Side-chain substitutions in an antibody Fv against a Pseudoalteromonas sulfurtransferase

The target is a sulfurtransferase from Pseudoalteromonas: MKIEVSQYFAMKLACETDCADVYQSMLTGQQDFVLIDVRSNEAYAKSHALGAVNIPTLQISELTMAQYSKAMPIVVYCWGPGCNGATKAAYKLAQMGYQVKEMVGGIHYWEDFERYPVNRRVSQAQN

The starting Fv, with each chain numbered sequentially, is: VH: QVQLVESGGGVVRPGRSLRLSCAASGFTFSDHNMNWVRQAPGKGLEWVAYINQFGQIEYYRDSVKGRFTISRDDSKNTLYLQMNSLRTEDTAVYYCARNDRVKDSSGNTVYVMDVWGLGTTVTVSS VL: DIVMTQSPLSLSVTPGEPASISCRSSQSLLYRKGLILLDWYLQKPGHSPQLLIYLASNRASGVPDRFSGSGSGTEYTLKISRVEAEDVGVYYCMQHILFPGTFGQGTKLEIK

Computed backbone of the complex, before any changes:
Amino acid sequence: MKIEVSQYFAMKLACETDCADVYQSMLTGQQDFVLIDVRSNEAYAKSHALGAVNIPTLQISELTMAQYSKAMPIVVYCWGPGCNGATKAAYKLAQMGYQVKEMVGGIHYWEDFERYPVNRRVSQAQN
Amino acid sequence: QVQLVESGGGVVRPGRSLRLSCAASGFTFSDHNMNWVRQAPGKGLEWVAYINQFGQIEYYRDSVKGRFTISRDDSKNTLYLQMNSLRTEDTAVYYCARNDRVKDSSGNTVYVMDVWGLGTTVTVSS
Amino acid sequence: DIVMTQSPLSLSVTPGEPASISCRSSQSLLYRKGLILLDWYLQKPGHSPQLLIYLASNRASGVPDRFSGSGSGTEYTLKISRVEAEDVGVYYCMQHILFPGTFGQGTKLEIK
């Protein structure tokens, strides 16, 4: 299957976002998407991007996503560029009919490079 | 009909606590970010606190940080403001206000405070 | 915090005449994609505030076309082409580009 190079990069721009844009949307109160950390519950509890909820990729289903309208844009992230977990989650969500983008760089770029705020959870018993 | 109705105001002494409630009806509460805004007697408007629709992000004005807590219970369509260690400077009418989506001509989505409640009065005096 | 400065703080207008209210921000309110995160509110006597203009220049639902907003950078203006008795109240500009969101001091409009 052949894809025009310009078309590939147009699709990449449409399907991806970056940490700076995500964070700025939060600073302005203009976030219009749900940010989903698709890592394990344990990884999320140790540290996750500000404003993220946790739905591990294997738990993504009609049931776990029922709280979100198909009109609600979704942004997903995982560990970072060496991990395709966010891409797998985005594909799954797109097949379910959600508008989805991947946040490039994941939690590693968010926390370690940009030094953007993170939240931590000690326990998940009362979510 | 979209409506926000605040309650829980009253007269209290400094150092005491109050919890304000804002009952929402006529719209899907869980789709909206929410704010508290206050107005001291004879004064202008002052933003107090914000919570996003997912309950994951909260912001406060500096003068209330550590004393006030915004929260939401989407199962009850209710926004709360827990006010601890009240000071005379906190005397005001407190409004809740919802953010709603508007679009510009290019289709970009922006949130604005489009609907405000009726207000509830908090008086802190010795 | 972003400081919002309104002028005048009080305005007395003959019915049918125009009115103009200025709002200045201590920094740019330009957000990405050309969006200006500045809104105007009207608080009529005895009522809660109501949204009047959003994103500097867009009228909220039900707002008469005699109200218009303009501006860019750090300077913004609300205009009323012909003031009517029902326009009496206090007008506030507000920025929401950064938390904490902040209001101007308010401009009280009265009828002569």
């Amino acid at each position: 299957m052949k894809i025009e190079v310009s078309q590939y990069f147009a699709m990449k721009l449409a399907c991806e976002t970056d940490c700076a844009d995500v964070y700025q949307s939060m600073l302005t109160g203009q976030q219009d998407f749900v940010l989903i950390d698709v890592r394990s519950n344990e990884a999320y509890a140790k540290s996750h991007a500000l404003g993220a909820v946790n739905i591990p990729t294997l738990q993504i289903s009609e049931l776990t996503m029922a709280q979100y309208s198909k009109a609600m844009p979704i942004v997903v992230y995982c560990w970072g560029p060496g991990c395709n977990g966010a891409t797998k989650a985005a594909y799954k969500l797109a097949q379910m009919g959600y508008q989805v983008k991947e946040m490039v760089g994941g939690i590693h770029y968010w926390e370690d490079f940009e030094r953007y705020p993170v939240n931590r959870r000690v326990s998940q018993a009362q979510n | 009909q979209v409506q926000l109705v605040e309650s829980g105001g009253g007269v209290v002494r400094p150092g005491r606590s109050l919890r304000l409630s804002c009952a929402a009806s006529g719209f899907t509460f869980s789709d909206h970010n929410m704010n508290w805004v206050r107005q001291a007697p004879g004064k202008g408007l002052e933003w107090v606190a914000y919570i996003n629709q997912f309950g994951q992000i909260e912001y406060y004005r500096d003068s209330v940080k550590g004393r006030f807590t915004i929260s939401r219970d989407d199962s009850k369509n209710t926004l709360y403001l827990q006010m601890n260690s009240l000071r005379t400077e906190d005397t005001a009418v407190y409004y809740c206000a919802r953010n709603d989506r508007v679009k510009d001509s290019s289709g970009n989505t922006v949130y604005v405070m489009d609907v405000w409640g009726l207000g509830t009065t908090v008086t802190v005096s010795s | 915090d972003i400081v919002m400065t309104q002028s005048p703080l009080s305005l007395s207008v003959t019915p049918g005449e125009p009115a103009s209210i200025s709002c200045r921000s201590s920094q740019s309110l330009l957000y990405r994609k050309g969006l200006i995160l500045l809104d105007w509110y009207l608080q009529k006597p005895g009522h809660s505030p109501q949204l009047l203009i959003y994103l500097a220049s867009n009228r909220a639902s039900g707002v008469p076309d005699r109200f218009s907003g303009s501006g860019s950078g750090t300077e913004y203006t609300l205009k009323i082409s012909r003031v009517e008795a029902e326009d009496v109240g206090v007008y506030y500009c507000m920025q929401h580009i950064l938390f904490p969101g902040t209001f101007g001091q308010g401009t009280k409009l009265e009828i002569k």

Nothing here is measured in an assay; all structures and effects on binding are computed predictions.

With light H96Q, the binder is predicted to hold the target less tightly than the starting design, our first baseline. Light His96, in CDR-L3, only grazes target Thr28 and Gln30. The glutamine mutant cannot be placed reliably, so the contacts do not explain the loss. Histidine stays.

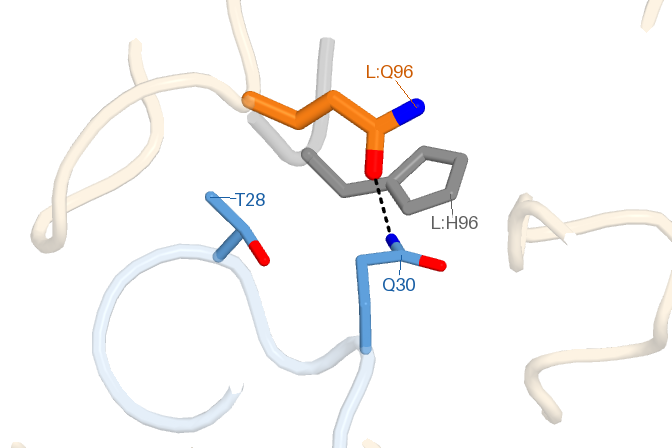
Light H96Q beside target Thr28 and Gln30, with the old side chain gray, the new one orange and target residues blue. Each close-up shows one of several predicted models, with close polar atoms joined by dashes; the discussion ignores those that don't recur across predictions.

One would expect the light L37F mutant to bind more weakly than the baseline. Light Leu37, in CDR-L1, makes marginal contact with target Thr28 and Gln30. A ring may be too bulky here, although the mutant's pose is too uncertain to confirm it. Leucine is kept.

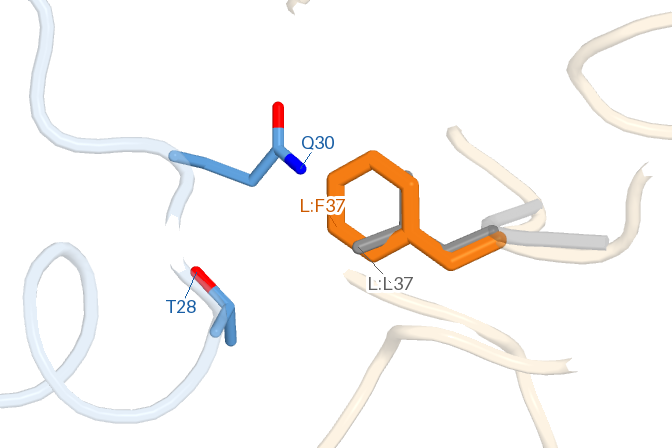
Light L37F, laid onto the earlier design's pose, with target Thr28 and Gln30.

Predicted affinity increases with heavy Q56T. In CDR-H2, heavy Gln56 rests against target Gly51 and Val53. Threonine gives up the valine contact but stays against the glycine and forms a hydrogen bond to its backbone. A short side chain can make such a bond with little loss of flexibility, which may explain the gain. This mutant becomes the baseline.

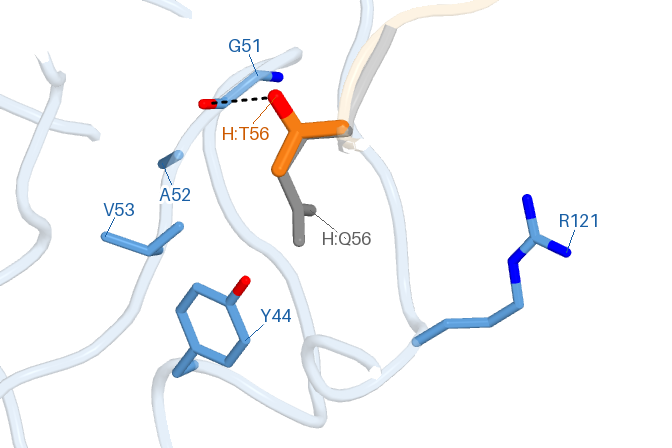
Heavy Q56T with target Gly51, Ala52 and Val53.

Heavy V110D is modelled as a strongly affinity-reducing substitution. Heavy Val110, in CDR-H3, just brushes target Gln30, and the aspartate mutant has no dependable pose. The cost of partly burying a charge is one possible cause. Valine remains.

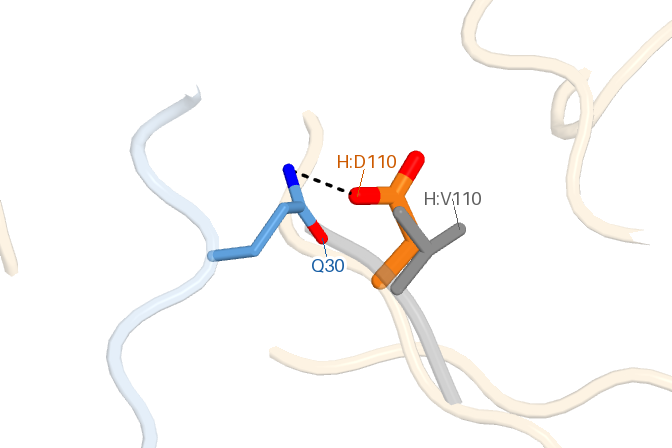
Heavy V110D next to target Gln30.

Light L37G yields a binder expected to grip the target less firmly. In the current baseline, light Leu37 lies against target Thr28. Glycine makes no lasting contact, and a new one between light Phe99 and the same threonine apparently does not compensate. The baseline is unchanged.

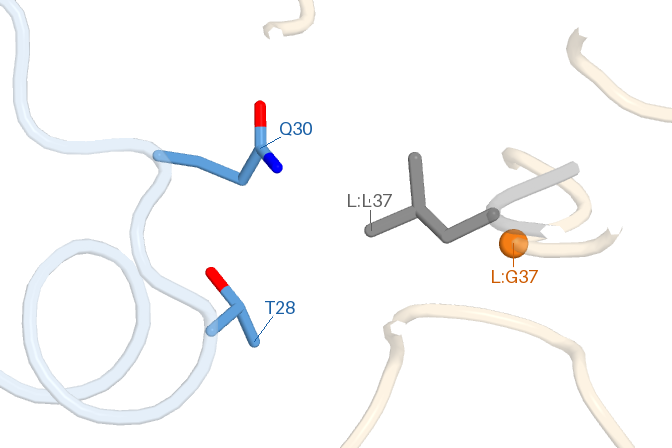
Light L37G with target Thr28 and Gln30.

The computed effect of heavy V110K is reduced target engagement. Lysine packs against target Gln30, which valine hardly reaches, so added contact does not guarantee a better design. Both charges tried here lose to valine, suggesting a preference for an uncharged side chain. We keep valine.

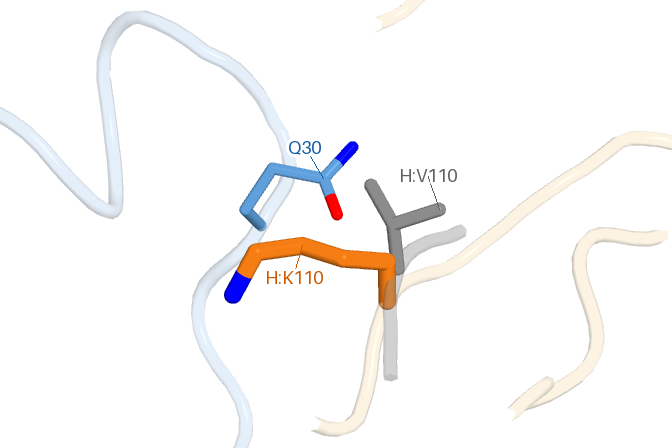
Heavy V110K next to target Gln30.

After heavy I57V, the binder is predicted to bind about as tightly as the baseline. Heavy Ile57, in CDR-H2, touches target Met26, Leu50 and Gly51. Valine, one carbon smaller, keeps only the methionine contact, and heavy Tyr59 loses its hydrogen bond to that residue's backbone. The contacts do not reveal why these losses cost so little. Isoleucine stays.

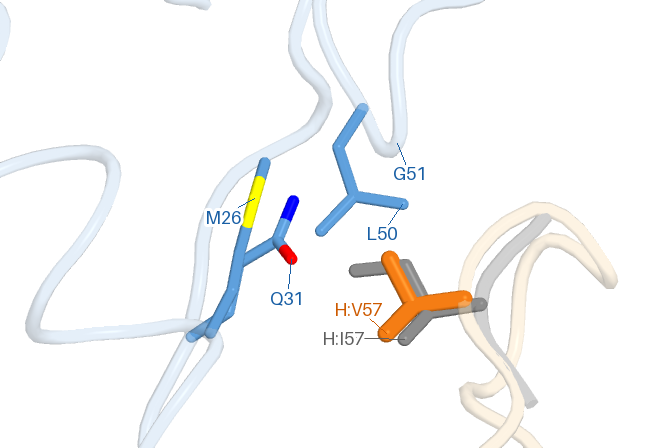
Heavy I57V among target Met26, Leu50 and Gly51.

We would expect weaker binding from heavy T56R. Arginine lies against target Gly51 and Val53, as glutamine does in the starting design, but lacks threonine's hydrogen bond to the glycine backbone. That bond seems worth more than the longer reach, and threonine is retained.

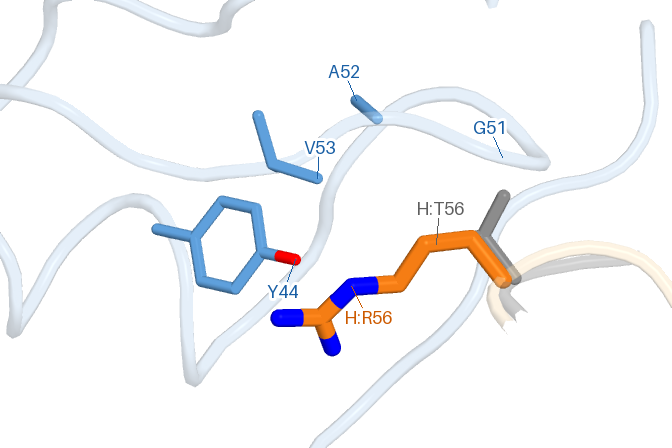
Heavy T56R with target Gly51, Ala52 and Val53.

Computed affinity falls sharply with light L37D. Leucine offers target Thr28 a nonpolar surface, whereas the aspartate mutant cannot be positioned with confidence. With phenylalanine and glycine also losing, this site appears to suit a medium-sized hydrophobic residue. Leucine stays.

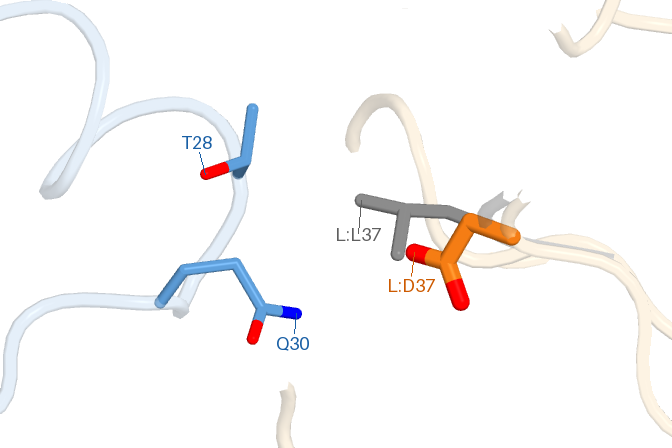
Light L37D with target Thr28 and Gln30.

Heavy I57L is predicted to be roughly affinity-neutral. Leucine keeps the contacts with target Met26 and Leu50 and drops the one with Gly51. All three aliphatic residues seen here reach the methionine, which may be the contact that matters. The baseline keeps isoleucine.

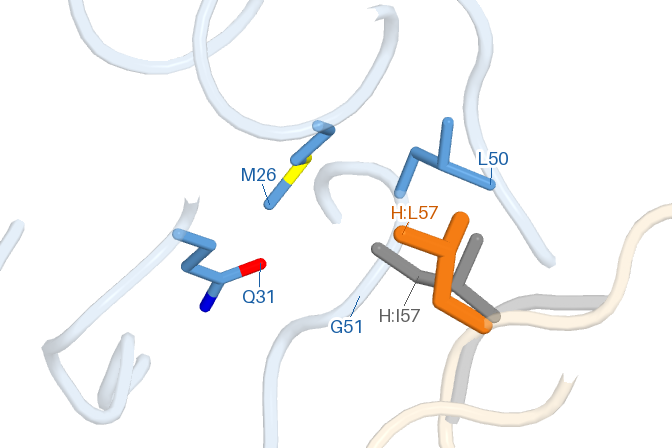
Heavy I57L among target Met26, Leu50 and Gly51.

Heavy Y111L gives a binder with a firmer predicted grip. At this CDR-H3 position, both residues hydrogen-bond through their backbone to target Gln30 and pack against target Gln30 and Asp32. The differences lie elsewhere: light Arg32 gains a hydrogen bond to the backbone of target Asp21, and light Phe99 meets target Thr28. Perhaps the smaller side chain lets the light chain settle more closely. This substitution is carried forward.

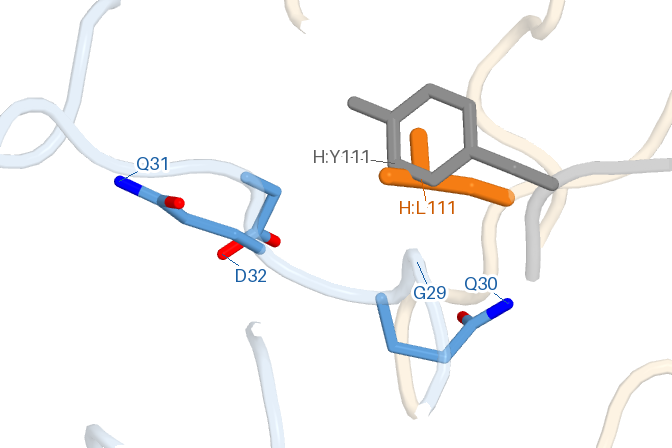
Heavy Y111L along the target loop from Gly29 to Asp32.

Modelled target engagement is greatly improved by light F99L. In CDR-L3, light Phe99 lies across target Leu27, Thr28 and Gly29. Leucine keeps the threonine contact and forms a backbone-to-backbone hydrogen bond with target Leu27. Light Leu37 and Leu98 also pick up packing against target Thr28 and Leu27, respectively, while light His96 loses a hydrogen bond to target Gln30. Removing the ring plausibly lets the two main chains approach. This is the new baseline.

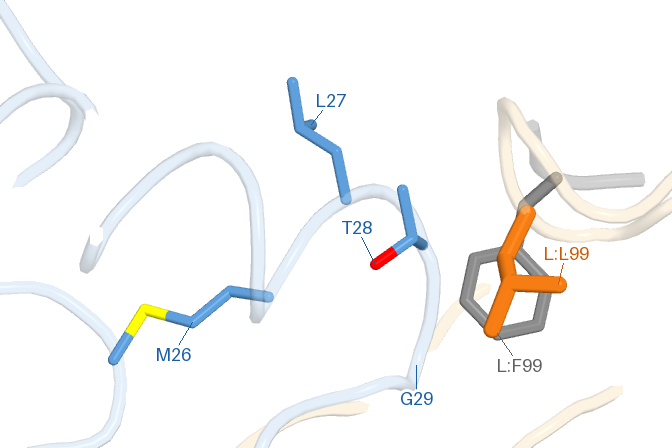
Light F99L with target Met26, Leu27, Thr28 and Gly29.

With light L99W, the binder is expected to bind far less tightly. Tryptophan only skims target Leu27, losing both the backbone hydrogen bond and the packing against target Thr28. Light Leu98 also loses contact with target Leu27, and a new bond from heavy Arg101 to the backbone of target Asp32 does not rescue the mutant. Again, a large ring seems to hold the loop away. Leucine remains.

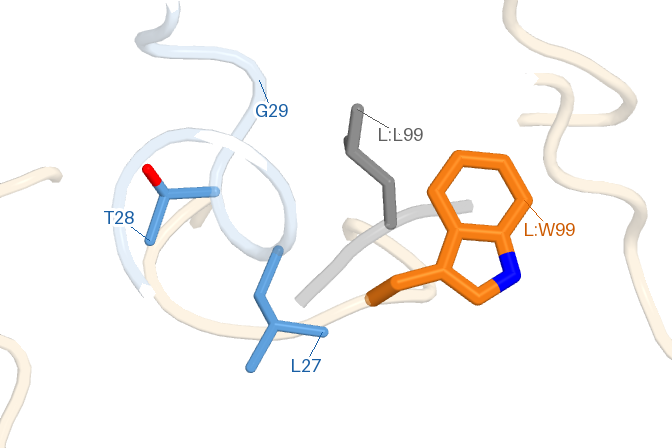
Light L99W with target Leu27, Thr28 and Gly29.

One would expect heavy T56V to weaken binding. Valine has nearly the shape of threonine and still touches target Gly51, but a methyl replaces the hydroxyl and the hydrogen bond disappears. This close comparison points to the hydroxyl as threonine's advantage, and threonine stays.

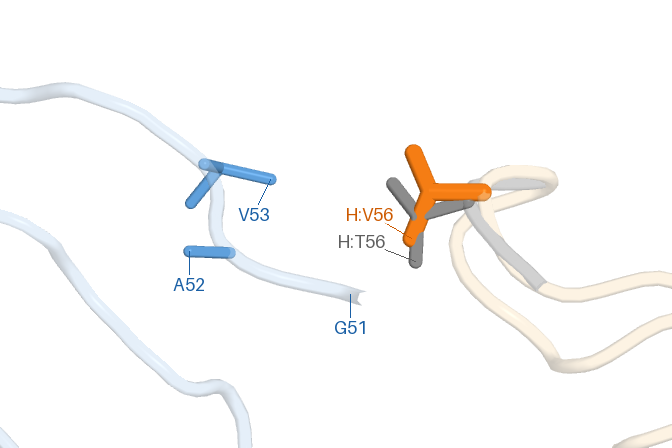
Heavy T56V with target Gly51, Ala52 and Val53.

Predicted affinity drops steeply with heavy Y50L. Either residue at this CDR-H2 position makes only glancing contact with target Gly29, but the light chain's contacts shift. Light Tyr31, Leu37 and Leu98 lose their packing against target Gln30, Thr28 and Leu27, respectively, while light His96 bonds to target Gln30 and light Leu99 packs against target Leu27. The tyrosine may support the arrangement of neighbouring loops, and it is kept.

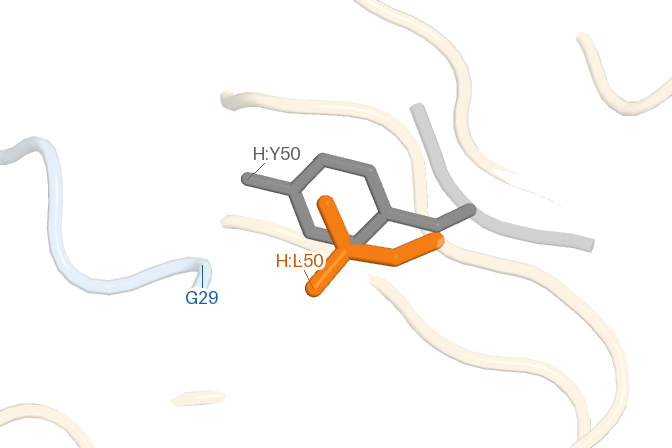
Heavy Y50L near target Gly29.

Light L98F is computed to leave affinity about the same. Leucine and phenylalanine at this CDR-L3 position both rest on target Leu27, suggesting room for a ring but little benefit from one. The baseline keeps leucine.

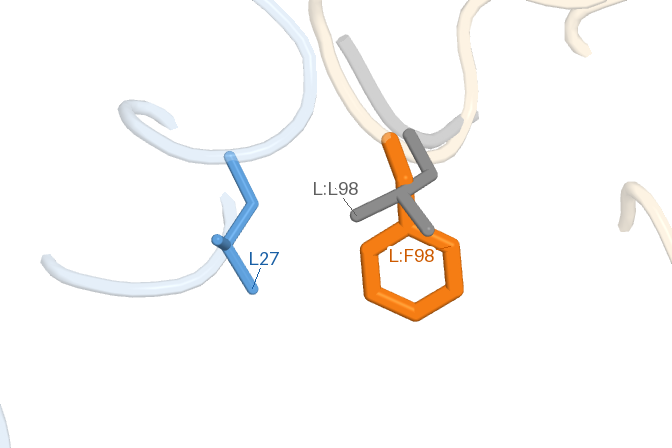
Light L98F beside target Leu27.

Heavy L111S yields a binder predicted to grip about as firmly as the baseline. Serine no longer packs against target Gln30 but keeps its backbone hydrogen bond to it, and heavy Asn33 gains a bond to the backbone of target Gly29. Leucine's advantage over tyrosine may therefore owe more to shedding bulk than to hydrophobic packing. Leucine is retained.

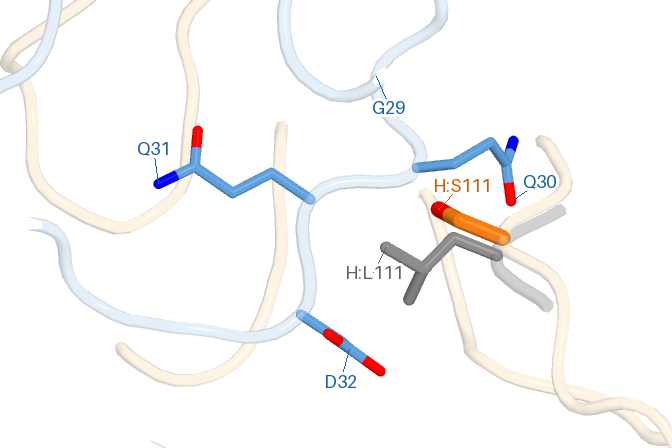
Heavy L111S along the target loop from Gly29 to Asp32.

The best design in the series carries heavy Q56T, heavy Y111L and light F99L. It ranks far above the start in the predictions, with a confidently modelled interface.

Its sequence is: VH: QVQLVESGGGVVRPGRSLRLSCAASGFTFSDHNMNWVRQAPGKGLEWVAYINQFGTIEYYRDSVKGRFTISRDDSKNTLYLQMNSLRTEDTAVYYCARNDRVKDSSGNTVLVMDVWGLGTTVTVSS VL: DIVMTQSPLSLSVTPGEPASISCRSSQSLLYRKGLILLDWYLQKPGHSPQLLIYLASNRASGVPDRFSGSGSGTEYTLKISRVEAEDVGVYYCMQHILLPGTFGQGTKLEIK

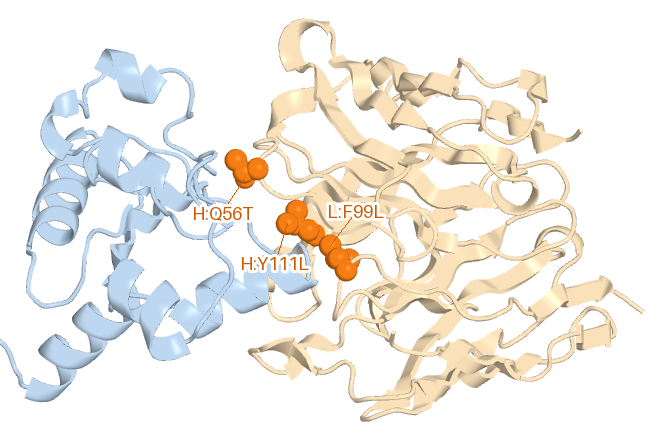
The whole complex, with the target pale blue, the binder pale orange and the side chains from heavy Q56T, heavy Y111L and light F99L as orange spheres.

Against this target, the predictions favor compact residues that allow hydrogen bonds involving the main chain. These are threonine at heavy 56 for target Gly51, leucine at light 99 for target Leu27, and leucine or serine at heavy 111 for target Gln30. Around them, the predictions favor leucine at light 37, valine at heavy 110 and tyrosine at heavy 50, though the latter two scarcely meet the target. Heavy 57 accepts isoleucine, leucine or valine, and light 98 accepts leucine or phenylalanine.

The rest of the modelled interface is carried by residues whose alternatives are untested. Heavy Phe54 sits against target Phe33, Val34, Tyr68 and Met72, and heavy Tyr59 bonds to the backbone of target Met26. Light Tyr31 covers target Gln24, Thr28 and Gln30, while light Arg32 forms a salt bridge with target Asp21.

The predictions argue against large rings at light 37, light 99 and heavy 111, against glycine or aspartate at light 37, and against charge at heavy 110. They also disfavor giving up the hydroxyl at heavy 56 or the tyrosine at heavy 50.